Biochemist: The target is a NUDIX hydrolase from Streptomyces, with this sequence: MSAGKRSAGLLLFRTTGTGSERDVEVLIGHMGGPFWAGRESAAWSVPKGEYGPDEEPAAAARREFEEELGVPVPDGVWLPLGEARQRSGKTVTVWAVEAELDVASVVPGTFTMEWPRGSGVQQEFPEMDRFAWCTPEQAAERLIAGQRVFVQRLRAQVRGAAASPEA

The starting minibinder is: SLEEEEERTAEQYFRNIRFLREDLRELRRLLRELRRAKGKGEDTEEIKEEIEMAIFKIKLVMALIRAILIQYFRIRRLRRFFRRQ

Structural biologist: Every structure and outcome here is computed, so the rankings reflect predicted interfaces rather than measured affinities.

Biochemist: What does tyrosine in place of Leu64, on the binder's second helix, do?

Structural biologist: Predicted binding is stronger, and this design becomes the parent for the next change. Leucine only grazes the target's Pro116, while tyrosine rests against it. The longer side chain probably closes a gap, and aromatic rings pair well with proline.

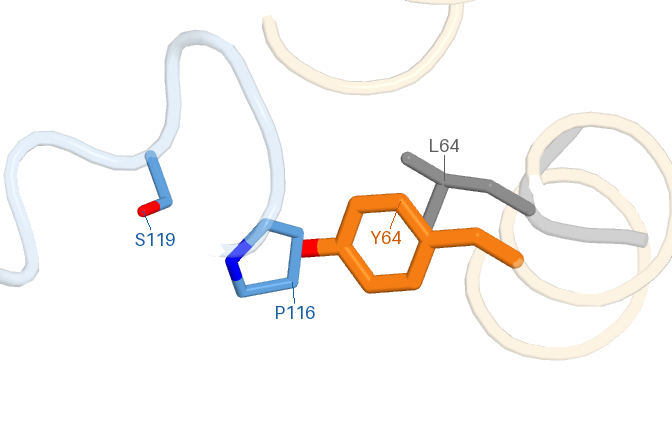
Tyrosine (orange) in place of the binder's Leu64 (gray), with target Pro116 and Ser119 in blue. Only one of the repeated predictions is pictured each time, with dashes for its possible hydrogen bonds; the text counts only contacts that most of the models share.

Biochemist: And lysine in place of Arg15, on the first helix?

Structural biologist: It ranks higher, so lysine stays. Both positive side chains lie against the target's Gly118 and hydrogen-bond to its backbone, so the contacts don't explain the gain.

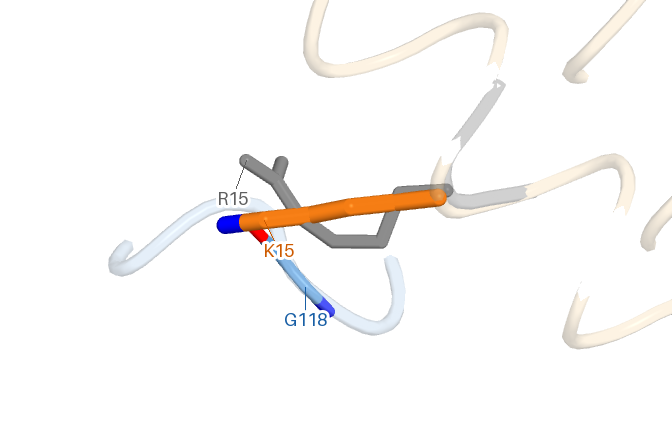
Lysine in place of Arg15, with target Gly118.

Biochemist: What about tyrosine in place of Met53, on the second helix?

Structural biologist: That design ranks far lower, and methionine stays. It nestles against the target's Phe35, Trp36 and Arg39, whereas the tyrosine design has no reliable pose. A flexible side chain may fit among these large residues where a rigid ring cannot.

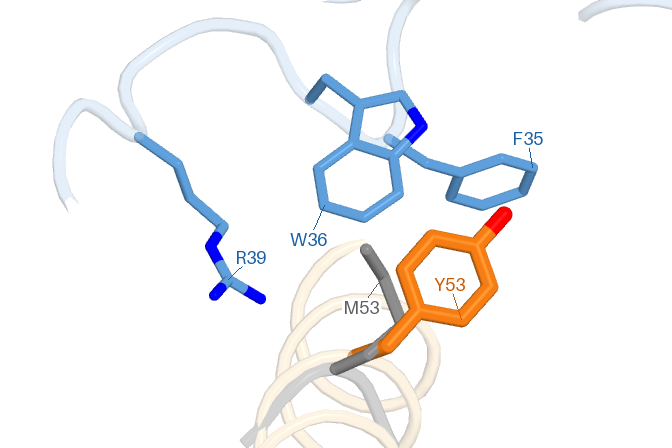
Tyrosine in place of Met53, with target Phe35, Trp36 and Arg39.

Biochemist: How does alanine in place of Phe56, a turn further along, fare?

Structural biologist: About the same, so the parent stands. Phenylalanine contacts the target's Phe35 and Arg39, while alanine hardly reaches Phe35. The binder's Glu49 also loses its salt bridge to target Arg148. Apparently neither the ring nor that bridge is essential.

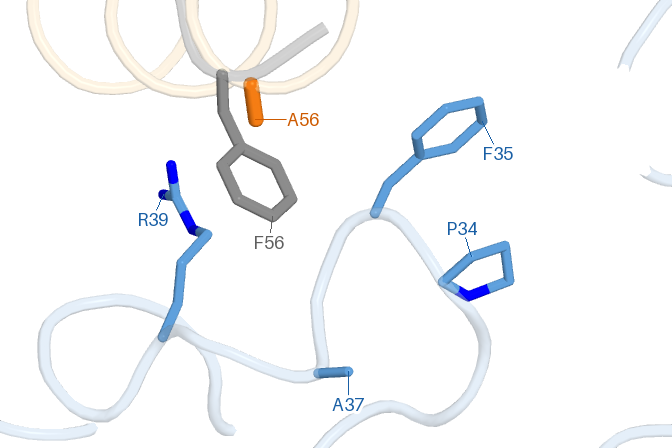
Alanine in place of Phe56, with target Pro34, Phe35 and Arg39.

Biochemist: Back on the first helix, what about glutamine in place of Asp23?

Structural biologist: Predicted binding is much weaker, and the change is dropped. Aspartate forms a salt bridge with the target's Arg117, and with glutamine the binder cannot be placed with confidence. Glutamine can hydrogen-bond but is neutral and longer, which suggests that a short acid matters here.

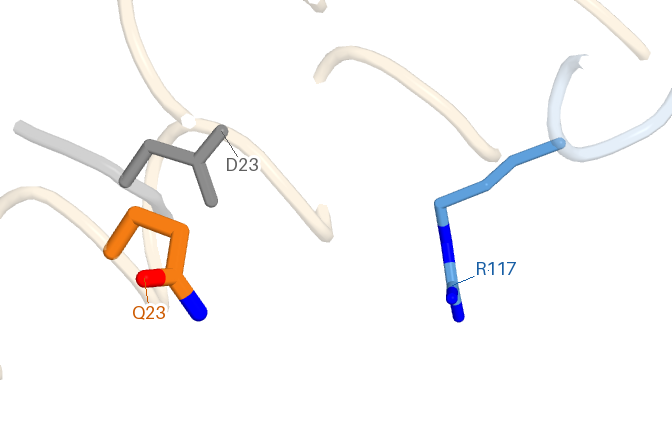
Glutamine in place of Asp23, with target Arg117.

Biochemist: What happens with aspartate in place of Glu46, on the second helix?

Structural biologist: It ranks lower, so glutamate remains. Both lean on the target's Arg87, but only glutamate hydrogen-bonds to its backbone. Aspartate has the same charge with one carbon fewer, and probably falls short.

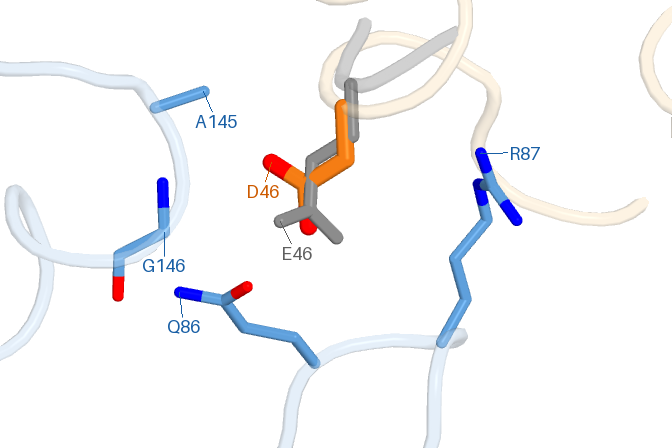
Aspartate in place of Glu46, with target Gln86, Arg87, Ala145 and Gly146.

Biochemist: And isoleucine in place of Gln12, on the first helix?

Structural biologist: This ranks higher and becomes the parent. Glutamine merely brushes the target's Arg117, Gly118 and Ser119, while isoleucine settles against the last two. The binder's Lys15 loses its hydrogen bond to the Gly118 backbone, but nonpolar packing on this loop may outweigh that.

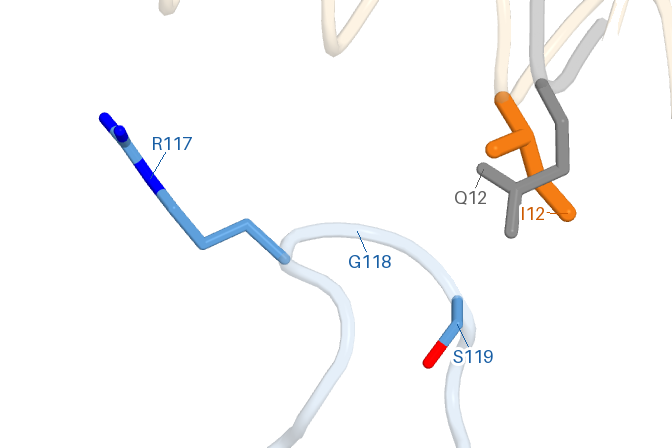
Isoleucine in place of Gln12, with target Arg117, Gly118 and Ser119.

Biochemist: What does aspartate in place of Glu45 do on the second helix?

Structural biologist: Predicted binding is essentially unchanged, and the parent is kept. In this parent, glutamate only skims the target's Ala145 and Arg148. Aspartate makes a salt bridge to Arg148, and the binder's Met53 gains contact with target Arg39. The new bridge may add little because charged groups give up favorable contact with water when they pair.

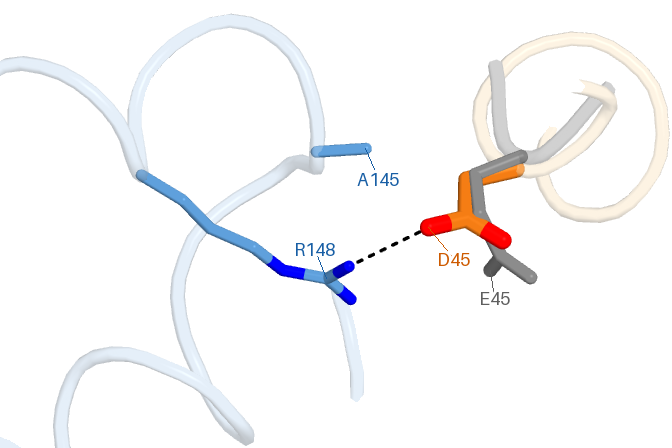
Aspartate in place of Glu45, with target Ala145 and Arg148.

Biochemist: And aspartate in place of Glu33, on the first helix?

Structural biologist: It ranks level with the parent and isn't adopted. Either acid forms a salt bridge with the target's Arg87, so length seems less important here than at binder position 46.

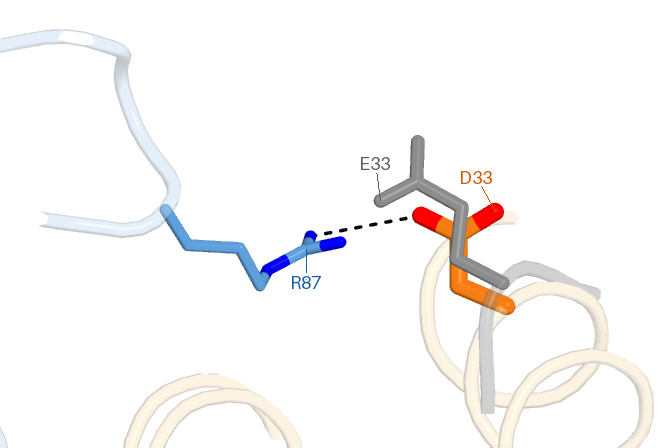
Aspartate in place of Glu33, with target Arg87.

Biochemist: How about leucine in place of Lys57, on the second helix?

Structural biologist: The design ranks far lower, so lysine stays. Lysine lies against the target's Phe35, and the leucine design yields no trustworthy pose. Leucine might seem a natural partner for a ring, but lysine's long, unbranched chain or its positive charge may be what suits this spot.

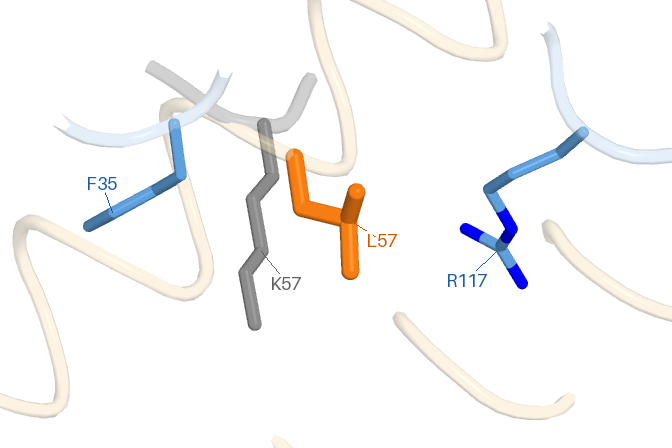
Leucine in place of Lys57, with target Phe35 and Arg117.

Biochemist: What does glutamine in place of Asp23 do now that the parent carries Ile12?

Structural biologist: Again predicted binding is much weaker, and aspartate is retained. The parent has the salt bridge to target Arg117, while the variant has no dependable pose. Ile12, on the same helix, evidently doesn't compensate.

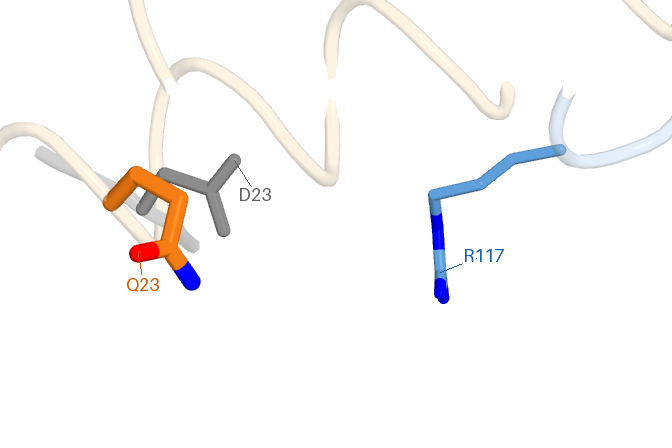
Glutamine in place of Asp23, shown with target Arg117.

Biochemist: And threonine in place of Phe56, on the second helix?

Structural biologist: Predicted binding is stronger, and threonine is carried forward. Both residues sit against the target's Phe35, so the contacts offer no clear reason. Since alanine made no difference in an earlier parent, perhaps a compact side chain that still reaches Phe35 fits best.

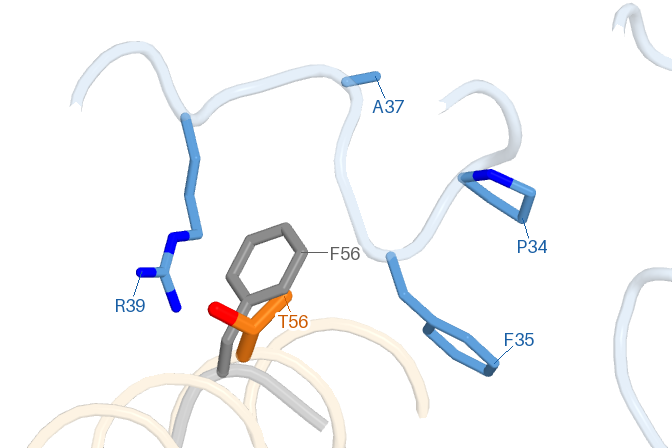
Threonine in place of Phe56, with target Pro34, Phe35 and Arg39.

Biochemist: What about lysine in place of Glu50, on the same helix?

Structural biologist: It ranks far lower and is discarded. Glutamate forms a salt bridge with the target's Arg87, and with lysine the binder's placement is uncertain. Reversing the charge probably turns attraction into repulsion.

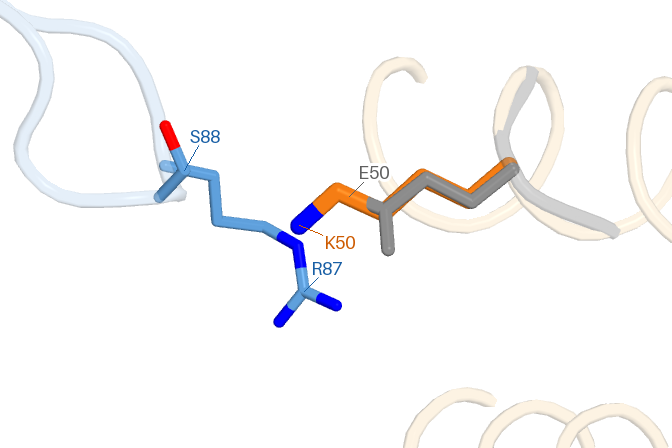
Lysine in place of Glu50, overlaid on the parent's pose, with target Arg87 and Ser88.

Biochemist: How does asparagine in place of Val61, further along that helix, compare?

Structural biologist: The ranking hardly moves, so valine stays. Both make only glancing contact with the target's Arg117. The binder's Ile12 also loses its packing against target Gly118 and Ser119 without apparent cost, so those contacts may not fully explain its benefit.

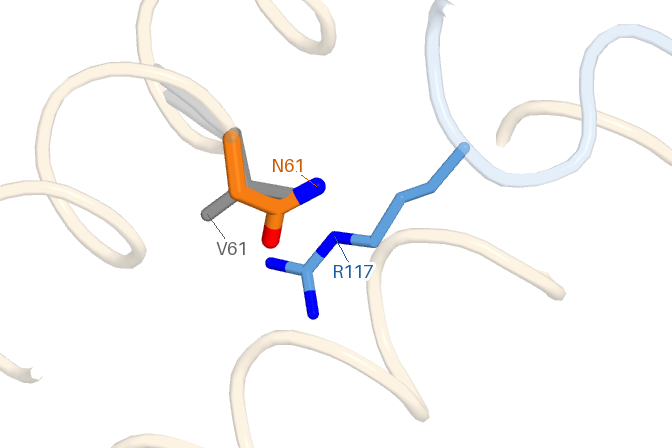
Asparagine in place of Val61, with target Arg117.

Biochemist: What happens with tyrosine in place of Glu46?

Structural biologist: Predicted binding is weaker, and the parent stands. Tyrosine hydrogen-bonds to the target's Gln86 and lies against Gln86, Arg87 and Gly146, but lacks glutamate's bond to the Arg87 backbone. Elsewhere on the binder, Glu45 gains contact with target Ala145, Ile12 loses its loop packing, and Arg29 no longer sits near the like-charged Arg87. As with aspartate, the missing backbone bond is a plausible cause.

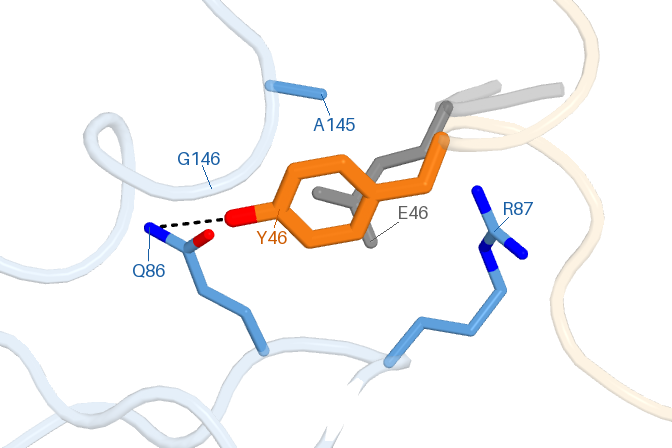
Tyrosine in place of Glu46, with target Gln86, Arg87, Ala145 and Gly146.

Biochemist: And lysine in place of Arg8, early in the first helix?

Structural biologist: It ranks about the same and isn't kept. Arginine has no consistent contact with the target, and lysine just brushes the target's Ser119, so this position looks peripheral.

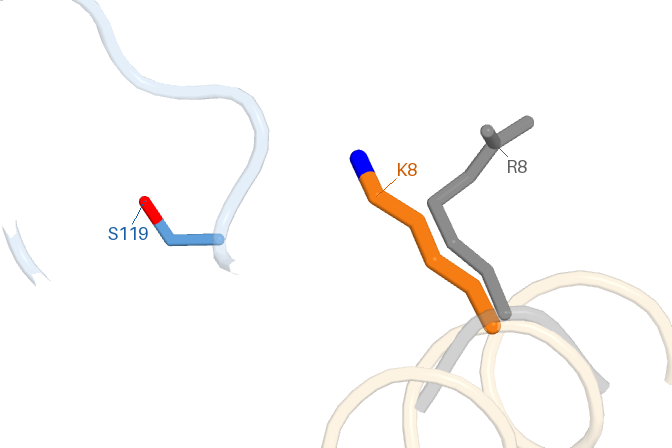
Lysine in place of Arg8, with target Ser119.

Biochemist: What about lysine in place of Glu46?

Structural biologist: Predicted binding is far weaker, so glutamate stays. It rests on the target's Arg87 and bonds to its backbone, whereas the lysine design finds no convincing pose. Lysine cannot accept a hydrogen bond as glutamate can, and it probably repels the arginine too.

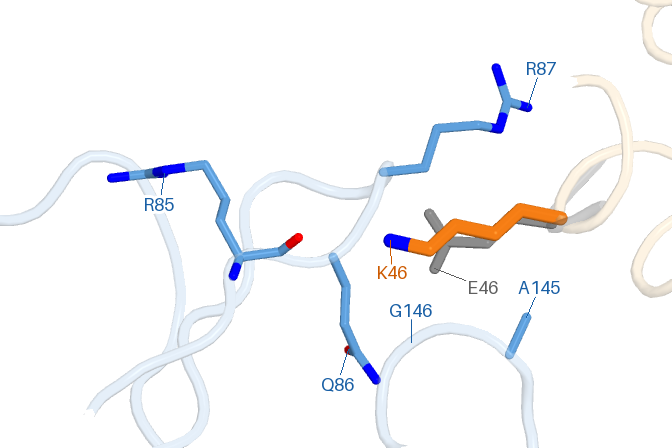
Lysine in place of Glu46, overlaid on the parent's pose, with target Arg85, Gln86 and Arg87.

Biochemist: Which design comes out best overall?

Structural biologist: The one carrying Ile12, Lys15, Thr56 and Tyr64. It ranks far higher than the start, and its interface is predicted with confidence.

Its sequence is: SLEEEEERTAEIYFKNIRFLREDLRELRRLLRELRRAKGKGEDTEEIKEEIEMAITKIKLVMAYIRAILIQYFRIRRLRRFFRRQ

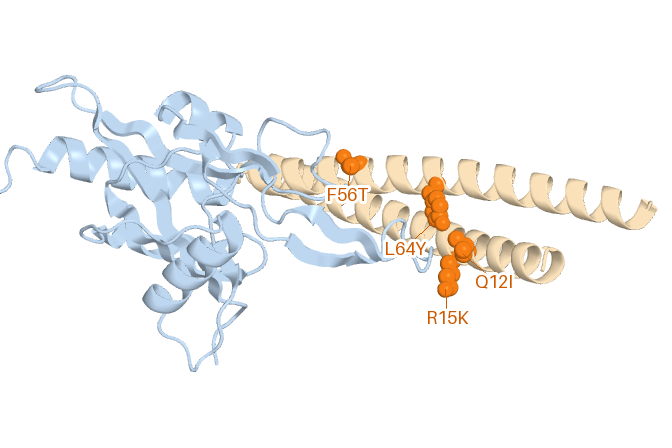
The final complex, with the target pale blue, the binder pale orange and the changed side chains as orange spheres.

Biochemist: So what does this target want from a binder?

Structural biologist: The predictions favor acids facing its arginines: binder Asp23 at target Arg117, and binder Glu46 and Glu50 at target Arg87. Position 46 seems to need glutamate's reach to the backbone, while either acid serves at 33 and 45.

Around the target's Phe35, they favor the binder's flexible Met53 and Lys57, with a compact threonine at 56. Along the target loop from Pro116 to Ser119, they favor tyrosine at binder position 64, isoleucine at 12 and lysine at 15.

They argue against positive charge at 46 or 50, a neutral amide at 23, a bulky ring at 46 or 53, and leucine at 57. Extra contacts alone don't ensure stronger predicted binding.